The target was an HTH MarR-type domain-containing protein from an unclassified Sphingomonas, possibly a single domain of it: MAAVVTGENQRGRTSGDLIERARSAMSVRLAQRRIFPSAVFRESCWDIMLLCFASQLEGHPLCIKQIRNHLDESHTALLRRVDELEQAGMVRRDRDESDGRRTMVQLTPAGVAAMTRFFELHAEIAAR

The starting design was a 63-residue minibinder: MTIKEKIKELAVEMHKAGMPNIFKFGFKQFFKSAGLFNEEVEKILDEIYEEAEEEFEKEKEEQ

Backbone model:
Amino acid sequence: MAAVVTGENQRGRTSGDLIERARSAMSVRLAQRRIFPSAVFRESCWDIMLLCFASQLEGHPLCIKQIRNHLDESHTALLRRVDELEQAGMVRRDRDESDGRRTMVQLTPAGVAAMTRFFELHAEIAAR
Amino acid sequence: MTIKEKIKELAVEMHKAGMPNIFKFGFKQFFKSAGLFNEEVEKILDEIYEEAEEEFEKEKEEQ
């Protein structure tokens, strides 16, 4: 136990490291969108995938309303981007069984794999 | 495989999904937040994504 606690190099290669990197990237994007609300600084498909990835890793899948509120995005613009991601096979929409008025958005297994590969590369670059 | 080749591989896969540039933005954000983004890195990323598009097009022709 004590050797594991002091092994800083080992922390950089765990599932916790992926969650930490995703959370950090999400925090930066949310701050940028708040400071620079112009459409020029928006990359909504990336931001949607990032938000969904970080939330799913923590066991907290999101509905459309929650994603819209996090990104401060119009309903129409968000649905257009979710449609694009769904057509690409990266996300899927499901009706919330506990509240039929809510639409849940989750990364597909392909979407999870793509985001995982991205953050594994992110970690590899940071280590070099 | 080099890091460049791994980034290109992911880019080719995203071409197949119809979203060729989605992770290019993510890598730009990473390099910017790490203080590593400059004209040289941008040129390298552009080259990687151009090569990925070429590889994707060649794979389509061979099928």

The site was a largely helical, hydrophobic surface with charged residues at its margins. From the binder's second helix, Ile22 and Phe23 lay against the target's Trp46 and its neighbors, while Phe27, Phe30 and Phe31 covered the target stretch from Phe118 to Ala126. The binder's first helix set Leu10 against the target's Arg117 and Phe118, and its Lys6 and Glu9 formed salt bridges with Glu124 and Arg117, respectively.

All structures and binding outcomes described here came from prediction, not experiment. Each variant carried several swaps in the binder and was compared with the template, the best design up to that point.

The first variant changed glutamate 9 to aspartate, methionine 14 to alanine and asparagine 21 to aspartate. Its predicted affinity was far lower. The shorter Asp9 lost the salt bridge to the target's Arg117, and Ala14 no longer reached the target's Met90. Position 21 had no lasting contact in either form, but neighboring Ile22 lost the target's Met49. The cost could not be assigned to any one swap.

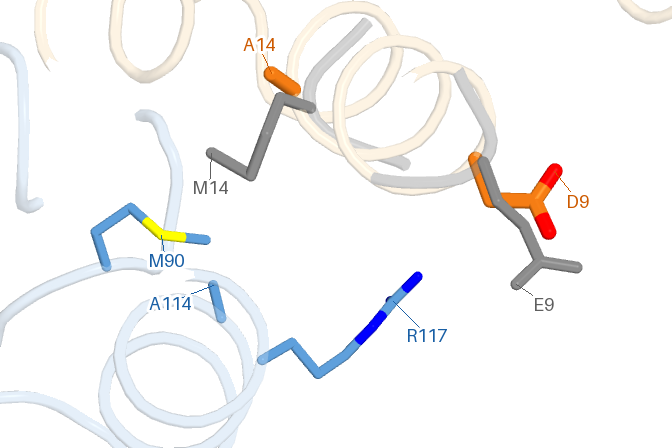
Glutamate 9 to aspartate and methionine 14 to alanine, with old side chains in gray, new ones in orange and the target's Met90, Ala114 and Arg117 in blue. These views use one predicted model apiece and draw its polar contacts as dashes; the description keeps to bonds found in a majority of the models.

Swapping isoleucine 22 to valine and phenylalanine 30 to methionine left predicted affinity about the same. Val22, one carbon smaller, kept the target's Cys45 and Trp46 but gave up Met49. Met30 kept the target's His122 and Ile125 but gave up Ala126. Both remained hydrophobic, which may explain the tolerance. The template was unchanged.

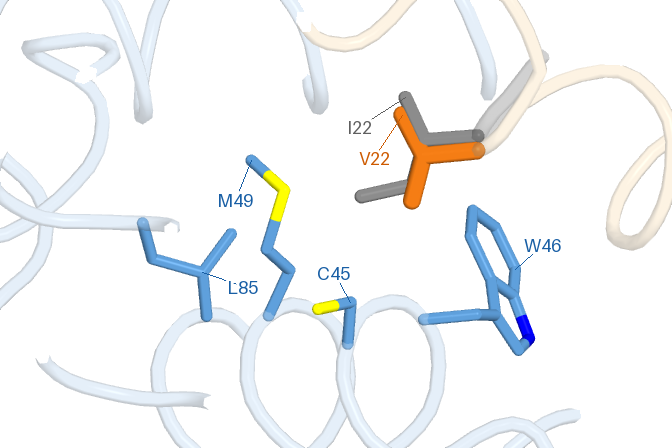
Isoleucine 22 to valine beside the target's Cys45, Trp46, Met49 and Leu85.

A variant with lysine 6 to phenylalanine, phenylalanine 27 to tyrosine and phenylalanine 30 to tyrosine came out far behind in the prediction. It could not be placed reliably on the target, so its contacts were unknown. Phe6 could not replace the lysine's salt bridge to the target's Glu124, and the tyrosines added hydroxyl groups where plain rings had met a mostly nonpolar surface. Either might have hurt.

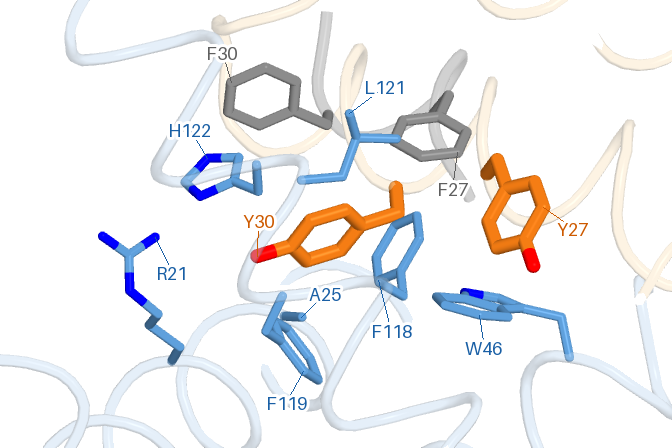
Phenylalanines 27 and 30 to tyrosine, with target residues including Phe118, Leu121 and His122.

With isoleucine 7 to threonine and leucine 10 to valine, the design was expected to be a much weaker binder. Its position on the target was uncertain. In the template, Ile7 only grazed the target's Leu121, whereas Leu10 rested on Arg117 and Phe118. Both replacements were smaller and branched close to the backbone, which may have left gaps or destabilized the first helix.

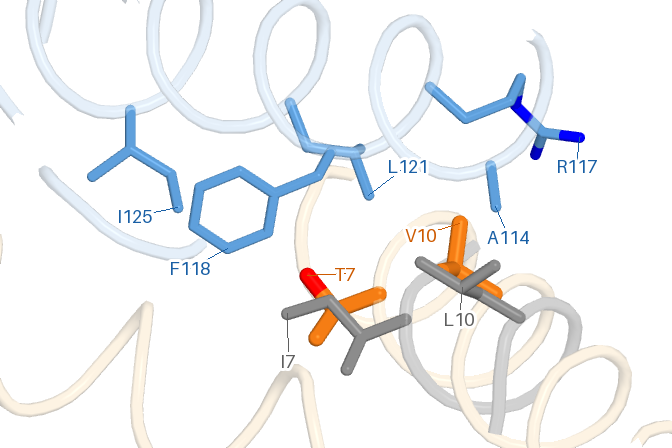
Leucine 10 to valine and isoleucine 7 to threonine near the target's Arg117, Phe118 and Leu121.

Next came glycine 26 to alanine and tyrosine 49 to phenylalanine, and predicted affinity was far lower. No dependable binding arrangement emerged. Gly26 had sat just within reach of the target's Trp46 and Phe118, where even a methyl group might not fit. The binder's Tyr49, in the third helix, had no regular target contact, although losing its hydroxyl could have affected the fold.

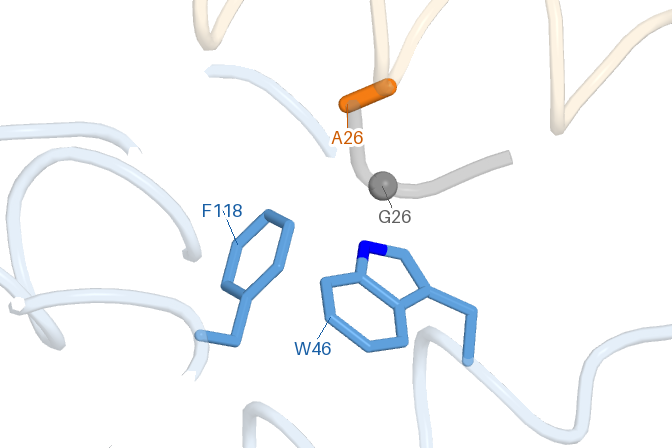
Glycine 26 to alanine beside the target's Trp46 and Phe118.

Changing isoleucine 7 to leucine and phenylalanine 30 to isoleucine put the variant far behind in the prediction. Leu7 only skimmed the target's Leu121 and Ile125. Ile30 kept His122 but traded Ile125 and Ala126 for Phe118, and the binder's Ile22 lost Met49. Hydrophobicity alone was apparently not enough, and side-chain shape probably mattered too.

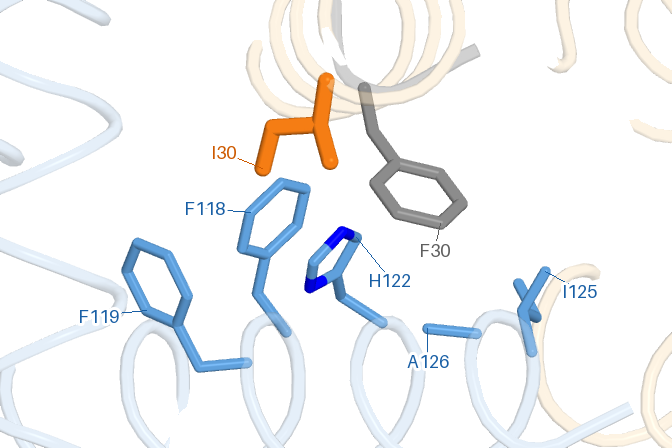
Phenylalanine 30 to isoleucine among the target's Phe118, His122, Ile125 and Ala126.

Glutamate 9 to aspartate and methionine 14 to alanine returned, this time with phenylalanine 30 to methionine. This variant was expected to be a weaker binder. The salt bridge to the target's Arg117 and the contact with Met90 disappeared again, while Met30 held His122 and Ile125 and the binder's Leu10 picked up Ala114. Since Met30 had been tolerated earlier, suspicion fell on the shortened side chains at positions 9 and 14.

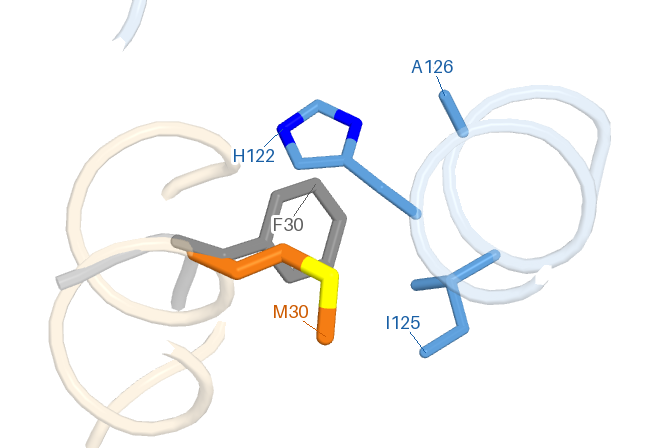
Phenylalanine 30 to methionine with the target's His122, Ile125 and Ala126.

Predicted affinity was far lower after swapping alanine 17 to leucine, phenylalanine 23 to valine and phenylalanine 25 to histidine. The model found no convincing placement. Phe23 had spanned the target's Trp46, Ala114, Met115 and Phe118, a space valine was unlikely to fill. Phe25 had lain against Arg29, Glu43 and Trp46, where histidine offered a smaller, more polar ring. Leu17 also added bulk where alanine had brushed Ala88 and Met90.

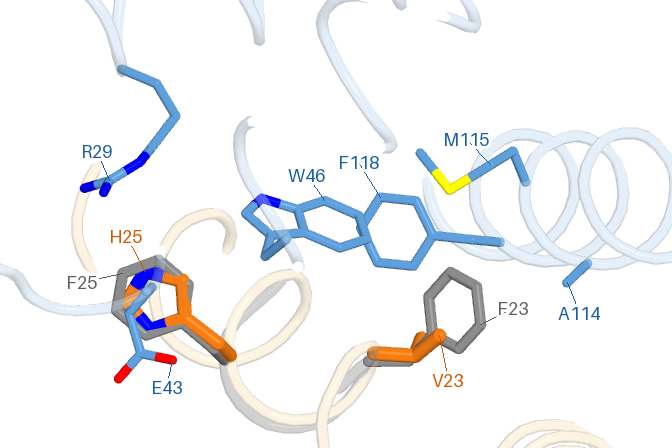
Phenylalanine 23 to valine and phenylalanine 25 to histidine, with target residues including Arg29, Trp46 and Phe118.

Lysine 6 to glutamate, paired with glycine 26 to phenylalanine, gave a design expected to be a much weaker binder. It too lacked a trustworthy position on the target. Glu6 put a negative charge where lysine had paired with the target's Glu124, and Phe26 introduced a whole ring close to Trp46 and Phe118. Repulsion and crowding were both plausible causes.

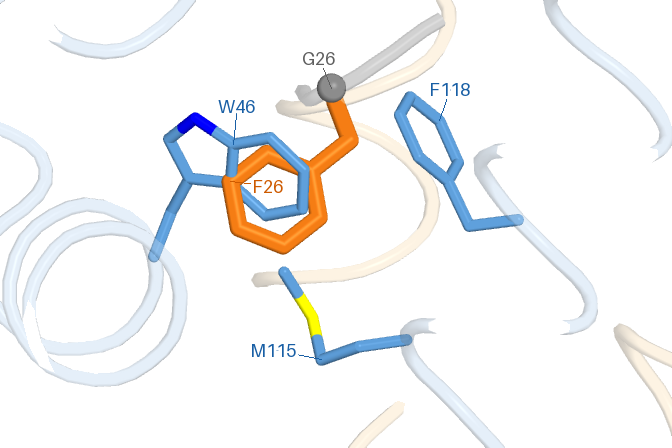
Glycine 26 to phenylalanine, overlaid on the template's pose, with the target's Trp46, Met115 and Phe118.

The variant carrying leucine 10 to methionine and phenylalanine 30 to tyrosine came out far behind in the prediction. Met10 kept the target's Arg117 and Phe118 and added Ala114. Tyr30 hydrogen-bonded to the backbone of the target's Arg21 and met Ala25, Phe118, Phe119 and His122, but left Ile125 and Ala126. The binder's Ile22 also lost Met49. The new contacts may have come at the price of a poorer overall fit.

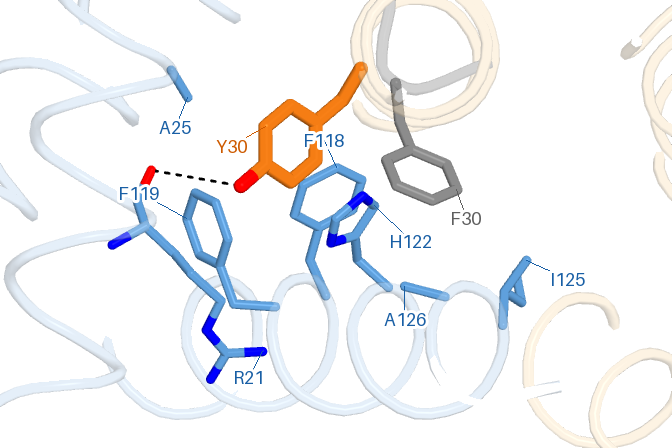
Phenylalanine 30 to tyrosine with target residues including Arg21, Phe119, His122 and Ile125.

When leucine 10 to isoleucine was combined with phenylalanine 23 to isoleucine, predicted affinity was far lower. Ile10 retained the target's Arg117 but lost Phe118. Ile23 retained Trp46 and Phe118 but lost Ala114 and Met115. These compact, branched side chains seemed to cover the center of the site less completely.

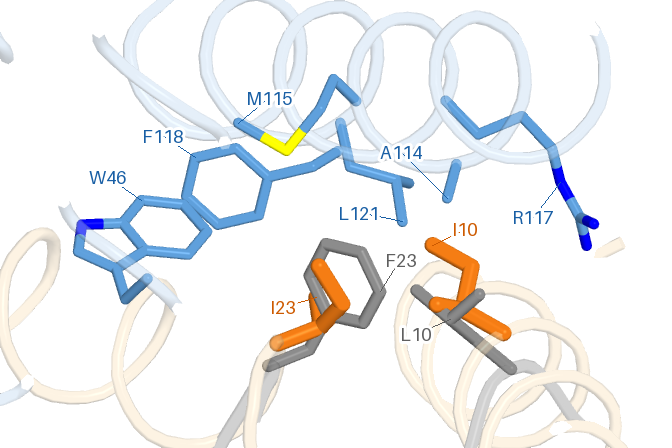
Phenylalanine 23 and leucine 10 to isoleucine, with target residues including Trp46, Met115 and Phe118.

At the same positions, leucine 10 to tyrosine and phenylalanine 23 to arginine were expected to make a much weaker binder. The complex could not be modelled with confidence. Arg23 would have brought a charge into the nonpolar space between the target's Trp46 and Phe118, and Tyr10 may have been too bulky for the leucine's place.

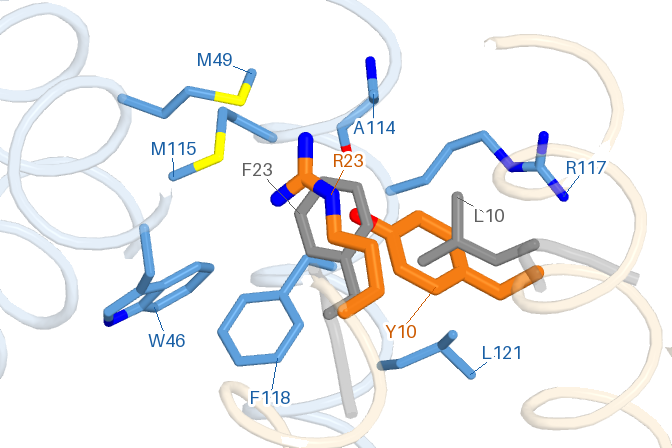
Phenylalanine 23 to arginine and leucine 10 to tyrosine, overlaid on the template's pose near the target's Trp46, Arg117 and Phe118.

Isoleucine 7 to phenylalanine with glutamate 13 to aspartate also came out far behind in the prediction. Locally, both gained contact: Phe7 settled against the target's Leu121 and Ile125, and Asp13 formed a salt bridge with Arg117. Elsewhere in the binder, however, Glu9 lost its own bridge to Arg117, Ile22 lost Met49 and Phe30 lost Ala126. The larger ring may have shifted how the binder sat.

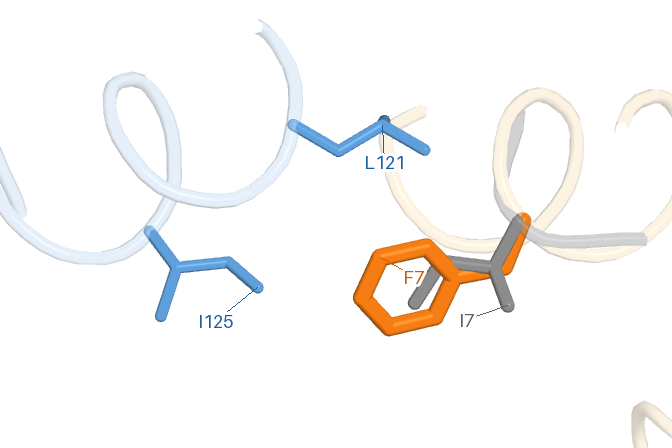
Isoleucine 7 to phenylalanine against the target's Leu121 and Ile125.

Glutamate 9 to aspartate with histidine 15 to phenylalanine came out about level in the prediction, so the template stayed. Asp9 lost the target's Arg117, position 15 had no persistent contact either way, and the binder's Leu10 gained Ala114. The salt bridge from position 9 thus appeared dispensable, which made the loss of Met14 a likelier contributor to the earlier setbacks.

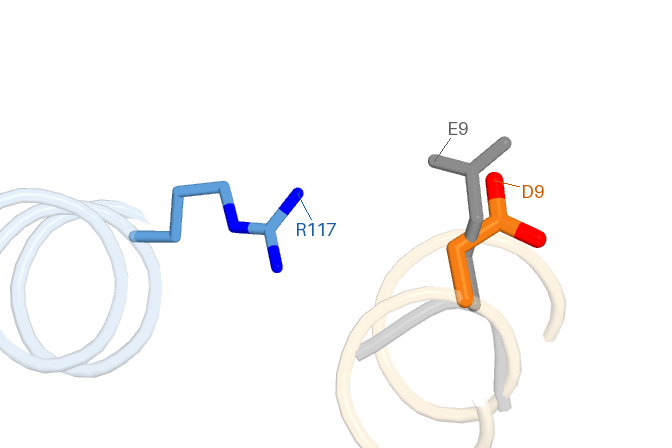
Glutamate 9 to aspartate near the target's Arg117.

Combining phenylalanine 30 to methionine, isoleucine 44 to glutamate and glutamate 62 to alanine gave higher predicted affinity. Met30 again lay against the target's His122 and Ile125, and the binder's Leu10 exchanged Arg117 for Ala114. Positions 44 and 62, in the third helix, made no sustained target contact before or after. The contacts did not explain the gain, and Met30 had brought none in other company. All three swaps entered the new template.

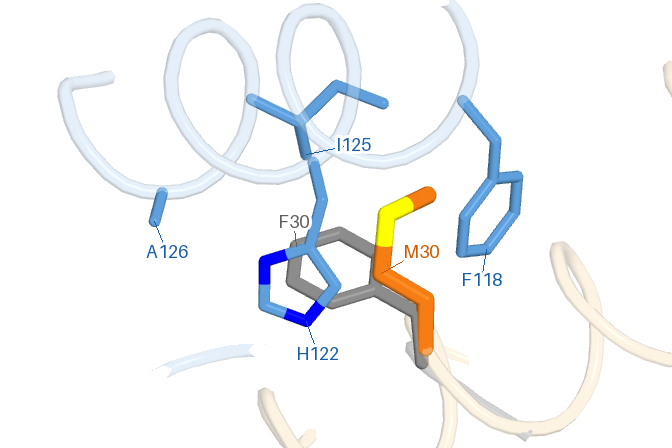
Phenylalanine 30 to methionine with the target's Phe118, His122, Ile125 and Ala126.

On that template, glutamate 9 to aspartate and alanine 34 to leucine produced a design expected to be a stronger binder. Ala34 had made no stable contact, but Leu34 reached the target's Ile125 and Ala126, the latter left uncovered by Met30. The binder's Leu10 regained Arg117, although Asp9 and Glu13 were left without salt bridges to it. The extra hydrophobic coverage was the likeliest benefit, though it was never tested alone. Both swaps were carried forward into the template.

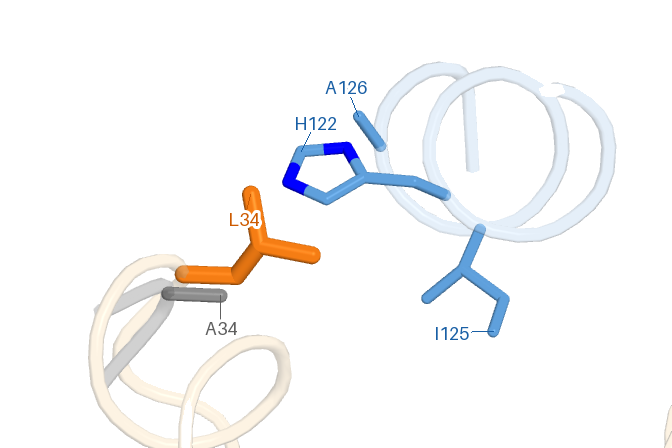
Alanine 34 to leucine beside the target's His122, Ile125 and Ala126.

With aspartate 9 to valine, glutamate 13 to proline and methionine 19 to leucine, predicted affinity was far lower. Val9 only brushed the target's Arg117, as aspartate had, and Pro13 lost even that faint contact. In the binder's loop, Leu19 kept the target's Leu85 and Ala88 but lost Cys45. Proline lacks the backbone hydrogen that a helix needs, so distortion of the first helix may also have contributed.

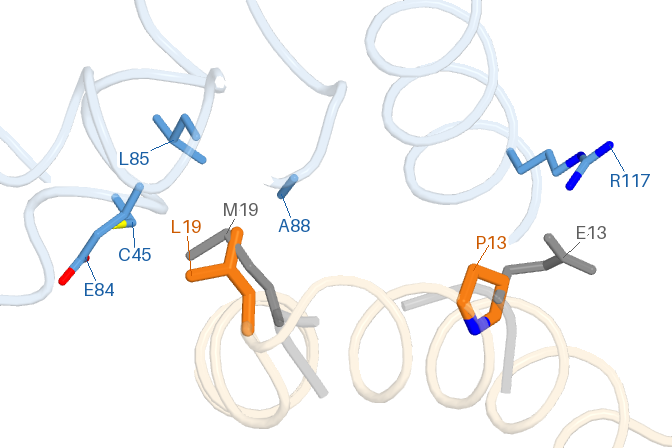
Methionine 19 to leucine and glutamate 13 to proline, with target residues including Cys45, Leu85, Ala88 and Arg117.

The best design overall carried Asp9, Met30, Leu34, Glu44 and Ala62. It came out far ahead of the starting design in the prediction, with a confidently modelled interface.

Its sequence was: MTIKEKIKDLAVEMHKAGMPNIFKFGFKQMFKSLGLFNEEVEKELDEIYEEAEEEFEKEKEAQ

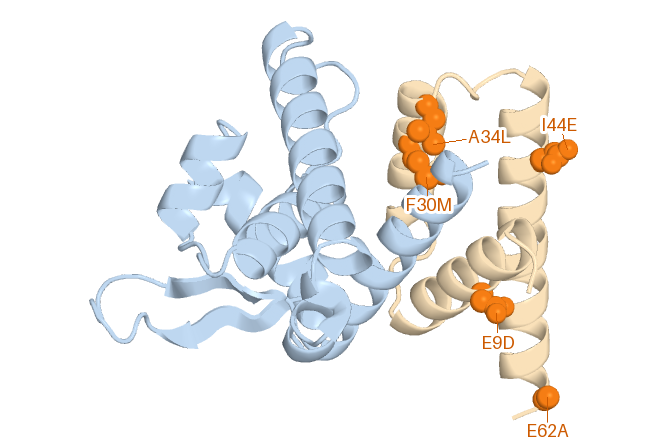
The whole final complex, with the target in pale blue, the binder in pale orange and side chains that differ from the start as orange spheres.

The predictions favored a continuous, closely fitted hydrophobic face, although the grouped swaps left individual contributions uncertain. At its center, the binder's Phe23 and Leu10 covered the target's Ala114 and Phe118, flanked by the rings of Phe25 and Phe27, with side-chain-free Gly26 close to Trp46 and Phe118. On one side, the binder's Met14 and Met19 reached Met90 and Cys45, and position 22 accepted isoleucine or valine. On the other, phenylalanine or methionine at position 30, together with Ile3, Phe31 and Leu34, covered the target's Ile125 and its surroundings. Among polar contacts, the binder kept Lys6 paired with Glu124 and Gln29 hydrogen-bonded to Gln32, while a salt bridge to Arg117 appeared optional.

The predictions disfavored variants with a smaller or charged residue at binder position 23, any side chain tried at 26, tyrosine or isoleucine at 30, alanine at 14, proline at 13, or the replacements tried at 6, 7 and 10. They favored keeping the central fit intact and extending nonpolar contact at the edge of the site, toward the target's Ile125 and Ala126.